Designing a minibinder for the S4 domain of a tyrosine--tRNA ligase

An arginine lies midway along a strand of our target, offering a partner a charged tip, a long stem to lean against and a backbone to pair with. The target is the S4 RNA-binding domain of tyrosine--tRNA ligase from Caldanaerobacter subterraneus subsp. tengcongensis, and its partner is a minibinder of 94 residues. All the structures and outcomes here come from computation, not from measurement.

Here is the target: RKIVDVLFEAKVIPSKSEGRRLIQQGGLYINDKRVENVDECIKEEMVKENAILVRKGKKEYHRLLV

And here is the starting binder: MAIAEFVALVLEFLEVMKREGGGRPVYVSISLAPDGVIVSSQTEMDEPIDVERNKREVKEGFDRALRYRFPNASEEEKDEARRRFAEALDEFFQ

Here is the predicted structure of the unmutated complex.
Amino acid sequence: RKIVDVLFEAKVIPSKSEGRRLIQQGGLYINDKRVENVDECIKEEMVKENAILVRKGKKEYHRLLV
Amino acid sequence: MAIAEFVALVLEFLEVMKREGGGRPVYVSISLAPDGVIVSSQTEMDEPIDVERNKREVKEGFDRALRYRFPNASEEEKDEARRRFAEALDEFFQ
């Protein structure tokens, strides 16, 4: 599943378009690694101890407990 | 994932946010998503937070998350989880 789809369903981003722009601007991080491709999918290695840490910009943190 | 592991992950997130916020109280929220539970915070707030209101709201969110994620856990297990979270939340905002 695409990262933007998961984050939109989780209400971390207000729209998929906004999520794609955030990725293009280098403002989205998963487990402290910048997401660079707007079409990137959630990978099994991103799930660490049943959780994914998402950061939007410098100050917004979301831990997804899956 | 067992309920105790879930609680530990939530508490760990609170500790991380306390450090990232420089020891100052930061807003916390819990929400539900199709794939799981989301715990959210920010390291900066433009306005003072109403700590007691935030505590009440996030405890309600935590309870909803327990019922959603662990519908078959015993009431005793859920009560213990609620107690652990409430204690950690009080410490988080001190």
């Amino acid at each position: 599943r695409k990262i933007v789809d998961v984050l939109f369903e989780a209400k971390v981003i207000p729209s998929k378009s906004e999520g794609r722009r955030l990725i293009q601007q280098g403002g989205l991080y998963i487990n402290d690694k910048r997401v660079e491709n707007v079409d990137e999918c959630i990978k099994e290695e991103m799930v660490k101890e049943n959780a994914i840490l998402v950061r939007k910009g410098k100050k917004e943190y979301h831990r997804l407990l899956v | 994932m067992a309920i105790a592991e879930f609680v530990a992950l939530v508490l760990e997130f609170l500790e991380v946010m306390k450090r990232e916020g420089g020891g100052r109280p930061v807003y916390v929220s819990i929400s539900l998503a199709p794939d799981g539970v989301i715990v959210s915070s920010q390291t900066e707030m433009d306005e003072p937070i109403d700590v007691e209101r935030n505590k009440r709201e996030v405890k309600e969110g935590f309870d909803r998350a327990l019922r959603y994620r662990f519908p078959n856990a015993s009431e005793e297990e859920k009560d213990e989880a609620r107690r652990r979270f409430a204690e950690a939340l009080d410490e988080f905002f001190q």

That arginine is the target's R63. The binder lays its second strand alongside it, pairing the backbones of V37, V39, S41 and T43 with the target's L65, R63, Y61 and K59, while its first helix rests on target R63 and L65. Every replacement is made in the binder, and each candidate is built on, and compared with, the best design so far.

We begin in the second strand. Should S40L be made, recognition of the target is predicted to improve. The serine hydrogen-bonds to target H62, whereas the leucine lies against target R63 and L65 and pairs its backbone with R63. Binder I38 also takes over from V37 in pairing with target L65, so the strand has slipped by one residue. The likely reading is that a nonpolar side chain here favors the new alignment. We carry S40L forward.

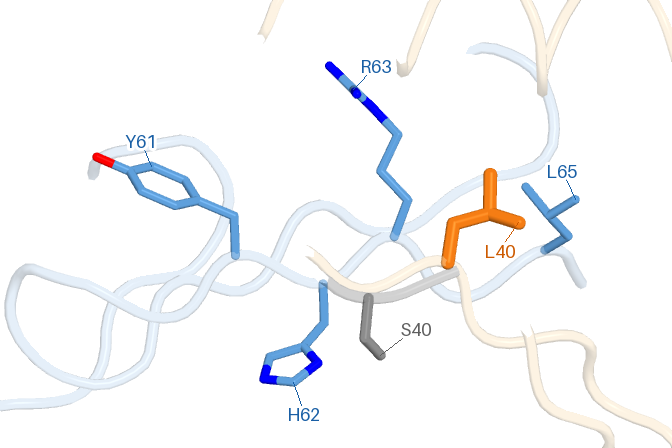
S40L beside target H62, R63 and L65, with the old side chain in gray, the new one in orange and the target's residues in blue. Here and below, any dashes link polar atoms that lie close in one sampled model; the text follows the consensus of the predictions, so the two can differ.

In the I38T candidate, predicted recognition is about equal to that of the best design so far. Threonine, branched like isoleucine, keeps both the backbone bond and the packing with target L65, which may be all this strand position needs. I38 stays.

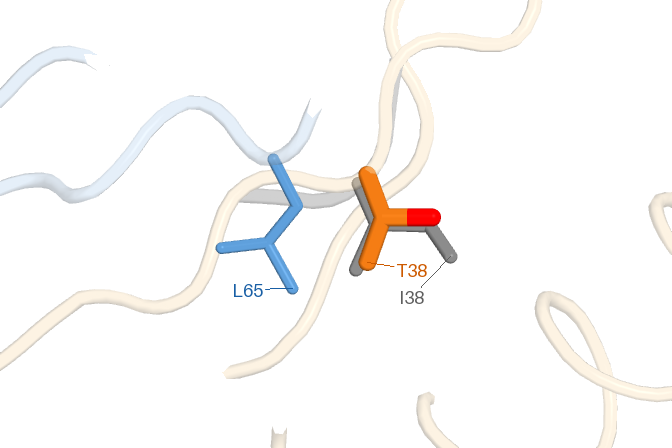
I38T next to target L65.

Grafting T43E onto the best design so far leaves its modelled grip much the same. Both side chains rest against target E60 near the end of the strand. Glutamate brings like charges together, but at no evident net cost.

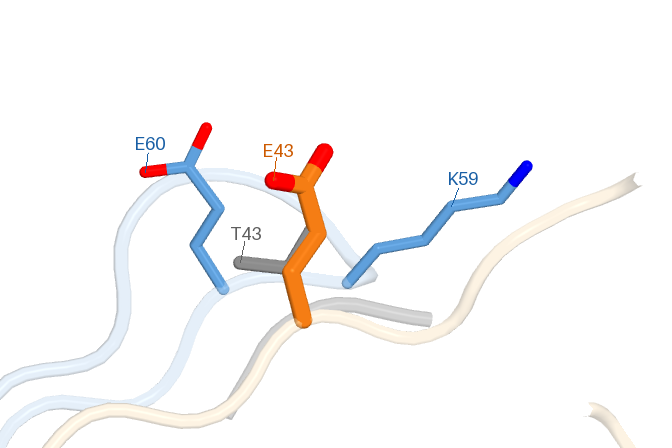
T43E with target K59 and E60.

One would expect the P34E candidate to bind about as tightly as the best design so far. In the loop before the second strand, proline leans on target K11, while glutamate only grazes target E9. The proline's contact seems dispensable.

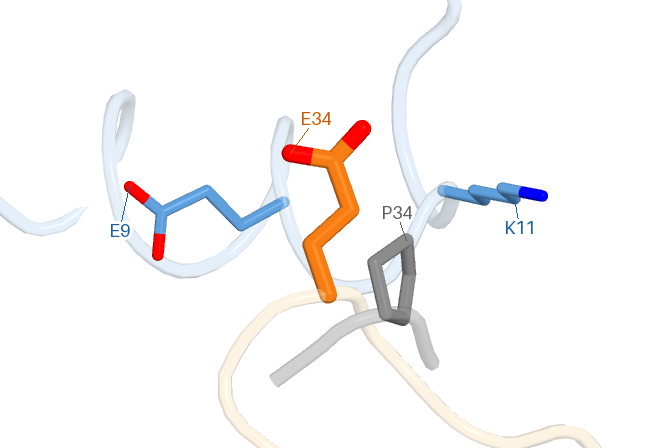
P34E with target E9 and K11.

Should we make T43H, computed recognition continues essentially unaltered. Histidine sits against target E60 as threonine does, and although binder M17 and L40 lose some packing, the position appears tolerant. We keep the threonine.

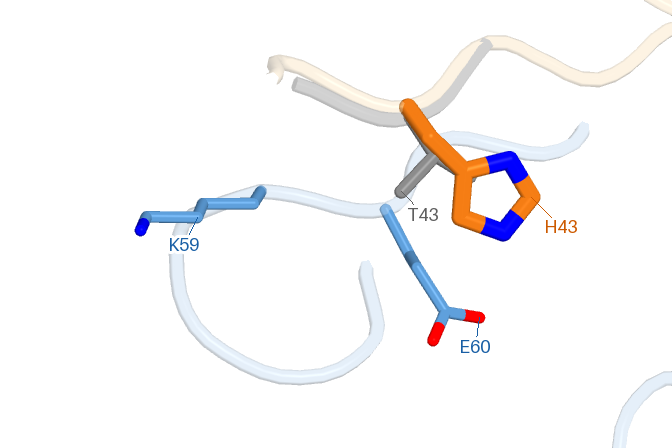
T43H near target K59 and E60.

In the candidate combining L9A, V16I, I38A and L40R, predicted recognition is far poorer than in the best design so far. No reliable bound arrangement emerges, so we can reason only from the old contacts. The helix residues L9 and V16 merely brush the target, while I38 and L40 in the strand both cover target L65. Shrinking I38 and putting a positive charge beside target R63 are plausible causes, but we cannot separate the replacements.

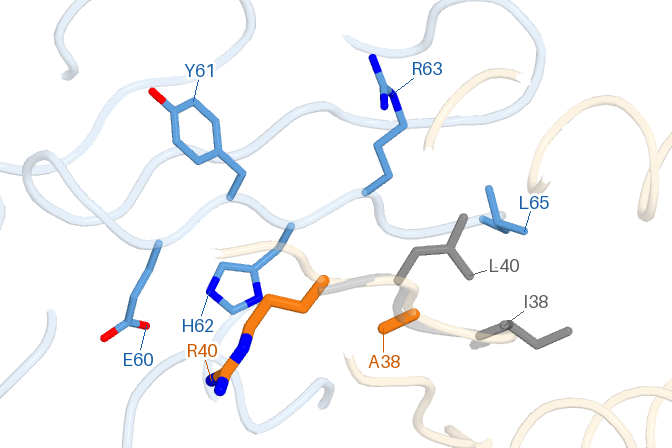
L40R and I38A laid onto the earlier design's pose, with target Y61, R63 and L65.

Grafting L40N alone onto the best design so far greatly loosens its predicted grip. Leucine fits against target R63 and L65, but with asparagine the binder cannot be placed with confidence. The two are similar in size and have the same backbone, which suggests that leucine's nonpolar surface is what matters.

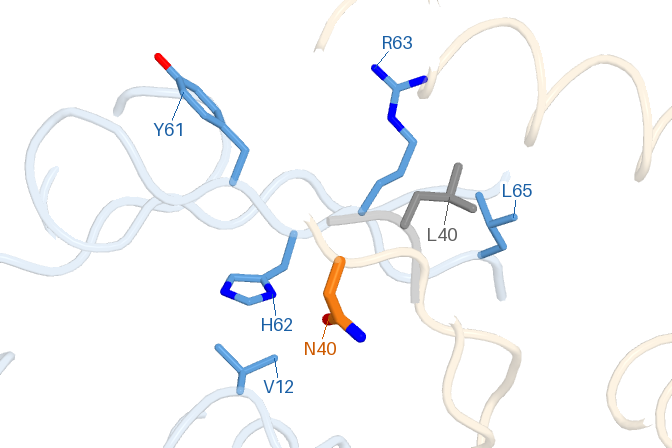
L40N among target V12, H62, R63 and L65.

With P34I, D35N, L40R and R69F together, one would expect far weaker binding. Beforehand, the binder's loop has P34 against target K11 and D35 near target E9, and R69 in its second helix skims target L65 and V66. Afterward there is no trustworthy complex to inspect. Given the asparagine result, losing L40 is the natural suspect, though the other replacements may contribute.

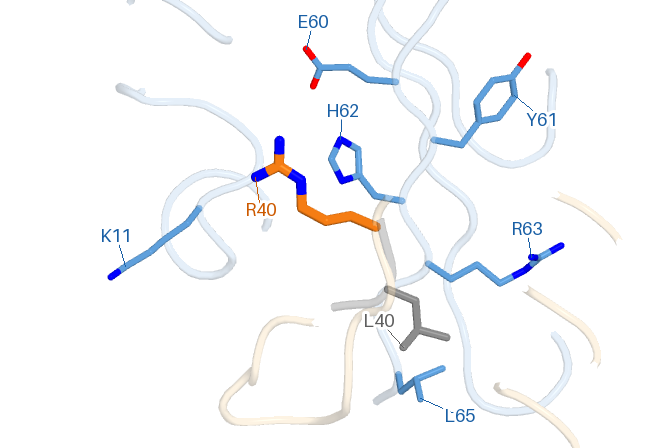
L40R laid onto the earlier design's pose, with target H62, R63 and L65.

Should A33R be made, in the first strand, predicted recognition stays about where it is. Arginine keeps alanine's contact with target A10 and reaches target K11 as well. Perhaps the added packing and the neighboring positive charges offset each other.

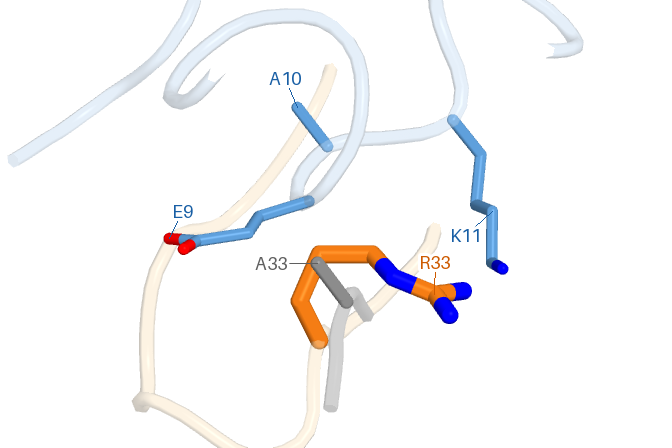
A33R beside target E9, A10 and K11.

In the L40Q candidate, computed recognition is far poorer than in the best design so far. Leucine's seat on target R63 and L65 again gives way to an uncertain placement. Glutamine is longer than asparagine, yet the extra reach apparently cannot make up for a polar end.

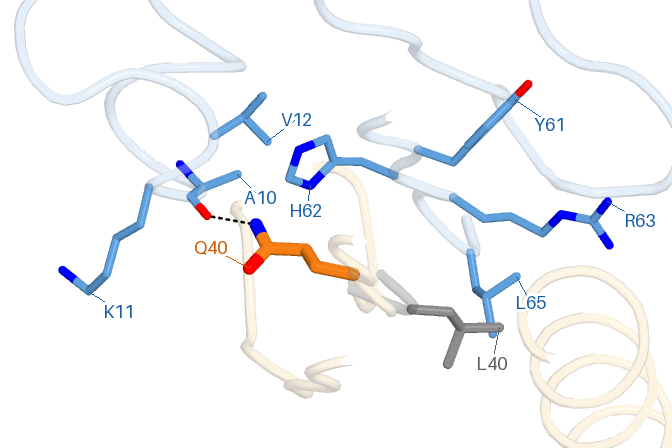
L40Q among target V12, H62, R63 and L65.

Grafting on L9Y, M17F, Q42K and T43D loosens the modelled grip by a large margin. In the helix, Y9 gains a hydrogen bond to the backbone of target E49 and packing against target L65, but F17 gives up methionine's contact with target Y61. In the strand, K42 adds packing against that tyrosine, while D43 trades packing on target E60 for a like charge beside it. Binder F6 and L40 lose packing too. The losses presumably outweigh the gains, but no single replacement can be blamed.

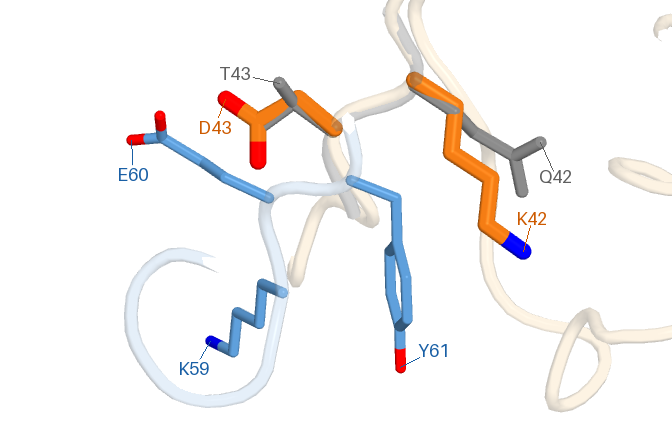
Q42K and T43D with target K59, E60 and Y61.

One would expect the Q42G candidate to bind more tightly than the best design so far. Glycine preserves the backbone bond to target Y61, and the gains appear around it: binder E20 and E44 now press against that tyrosine, and E44 hydrogen-bonds to it. Removing a side chain seems to let its neighbors close in on the ring. Q42G joins S40L.

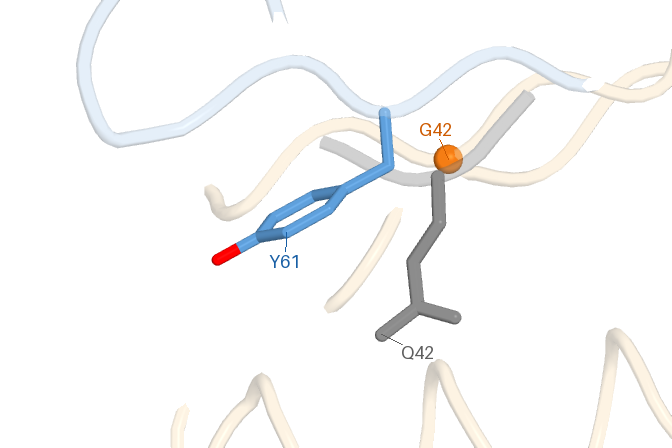
Q42G next to target Y61.

Should D35E be made, recognition is predicted to continue much as before. The loop aspartate now has a salt bridge with target R1, and glutamate finds no lasting partner, so that bridge probably contributes little.

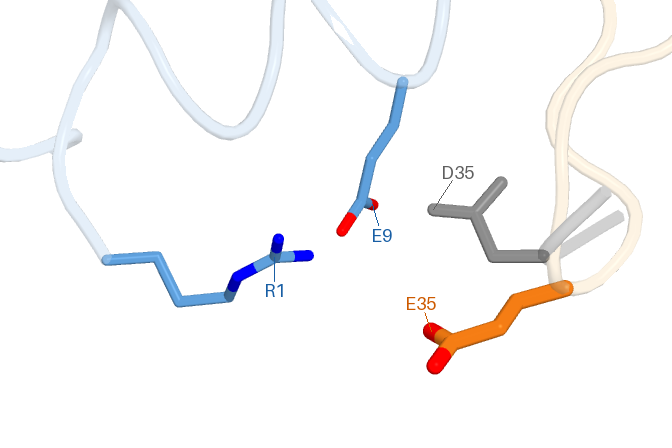
D35E with target R1 and E9.

In the F13W candidate, modelled recognition roughly matches the best design so far. Either ring reaches from the helix to lie on target R63. Binder S41 gains packing with target H62, while binder E12 loses its salt bridge to target R63 and binder T43 its contact with target E60. F13 stays.

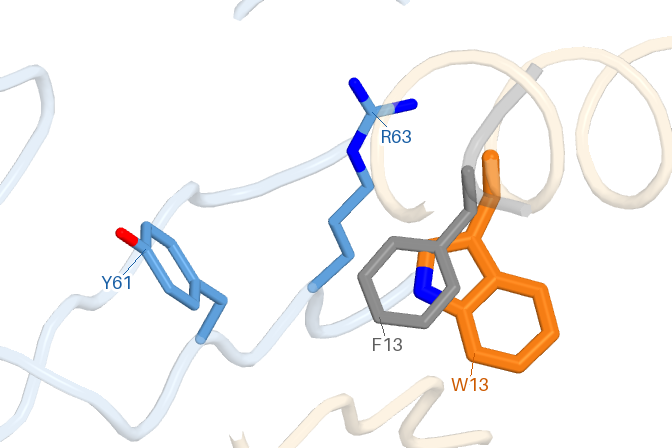
F13W beside target Y61 and R63.

Grafting L9N onto the helix leaves the predicted grip essentially unchanged. Leucine hardly reaches the target, whereas asparagine hydrogen-bonds to target R63 and the backbone of target E49, and rests against target L65. Polar groups must give up water to make such bonds, which may be why they bring no clear gain. This candidate is set aside.

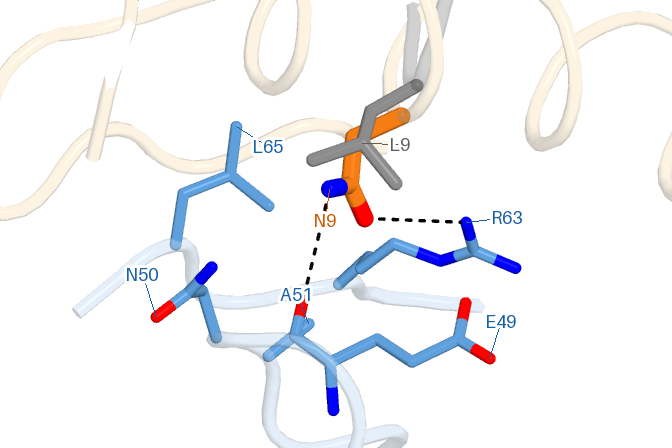
L9N with target E49, R63 and L65.

Combine L9N, V16F, V37I and E44I, and one would expect tighter binding than with the best design so far. N9 again bonds to target R63. Where V16 only skims that arginine, F16 extends from the helix onto target L53 and Y61. In the strand, I37 keeps valine's contact with target L64, and I44 stays paired with target K59 but loses glutamate's contacts with target Y61. Binder F13 now meets that tyrosine as well. Aromatic packing is an attractive explanation, since L9N alone changes little, but V16F is never tested by itself. We carry all four forward.

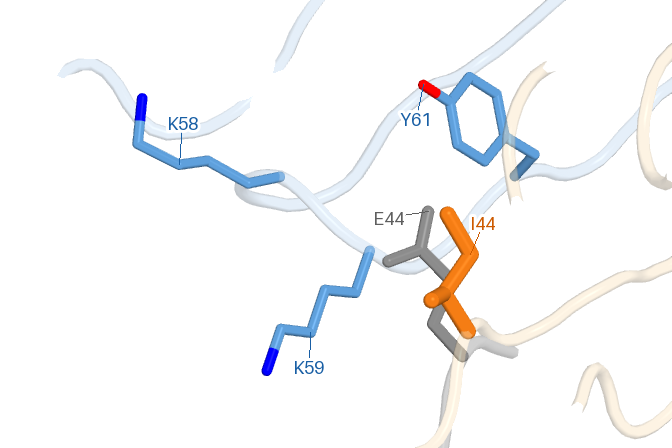
E44I with target K58, K59 and Y61.

Should A33L be made, predicted recognition deteriorates. Leucine touches target A10 as alanine does, but binder N9 loses a hydrogen bond to target R63, and binder P34 and I37 come away from target K11 and L64. Size alone cannot be the reason, because arginine is tolerated in an earlier background. Branched leucine may be harder to accommodate, and we keep the alanine.

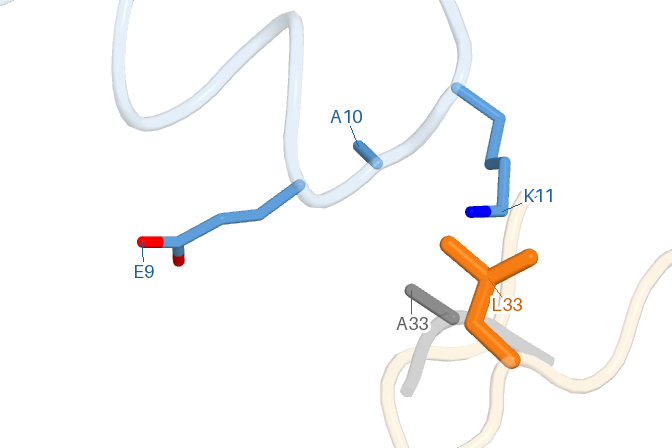
A33L beside target E9, A10 and K11.

In the D46I candidate, computed recognition is about equal to that of the best design so far. The loop aspartate forms a salt bridge with target K59, which isoleucine scarcely reaches. Here too, a charge pair at the rim seems to count for little, and D46 stays.

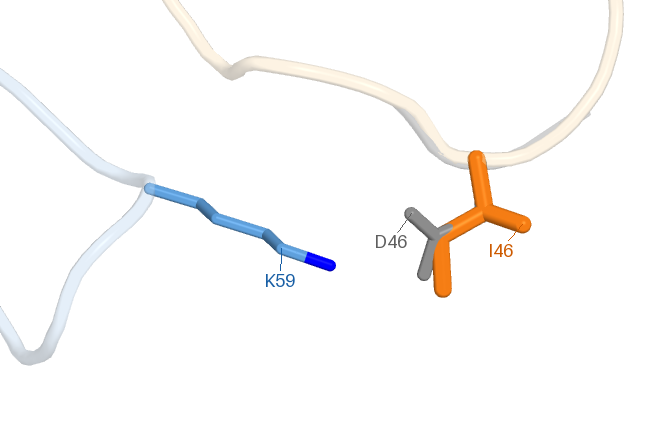
D46I near target K59.

The best design overall therefore carries L9N, V16F, V37I, S40L, Q42G and E44I. It is predicted to bind far better than the start, with a confidently modelled interface.

Its sequence is: MAIAEFVANVLEFLEFMKREGGGRPVYVSISLAPDGIIVLSGTIMDEPIDVERNKREVKEGFDRALRYRFPNASEEEKDEARRRFAEALDEFFQ

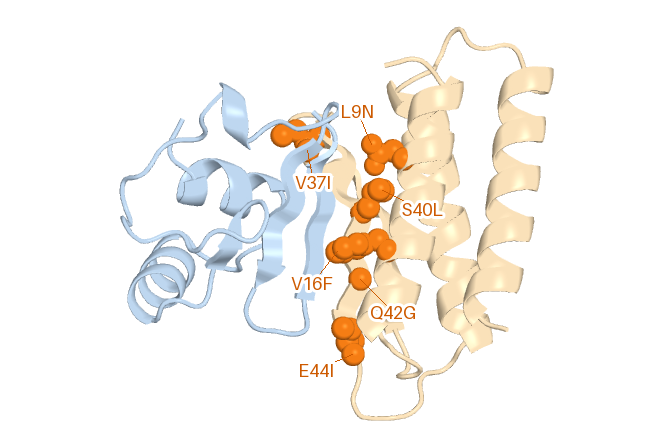
The whole final complex, with the target in pale blue, the binder in pale orange and the side chains that differ from the start as orange spheres.

So what does this target want? The predictions favor a binder strand whose positions 38, 40, 42 and 44 pair with the backbones of target L65, R63, Y61 and K59. They favor leucine at 40, against target R63 and L65, and glycine at 42, apparently to leave room around target Y61. Isoleucine or threonine serves at 38. Over that strand they favor a helix with aromatic rings at 13 and 16, which together with binder M17 and E20 surround the target's tyrosine, although F16 is supported only in company with N9, I37 and I44.

The predictions argue most strongly against polar or charged side chains at binder position 40, and also against leucine at 33. They are largely indifferent to the single replacements tried at 34, 35, 43 and 46. What they appear to reward is a well-aligned strand with close nonpolar packing around it, more than extra hydrogen bonds or salt bridges at its edges.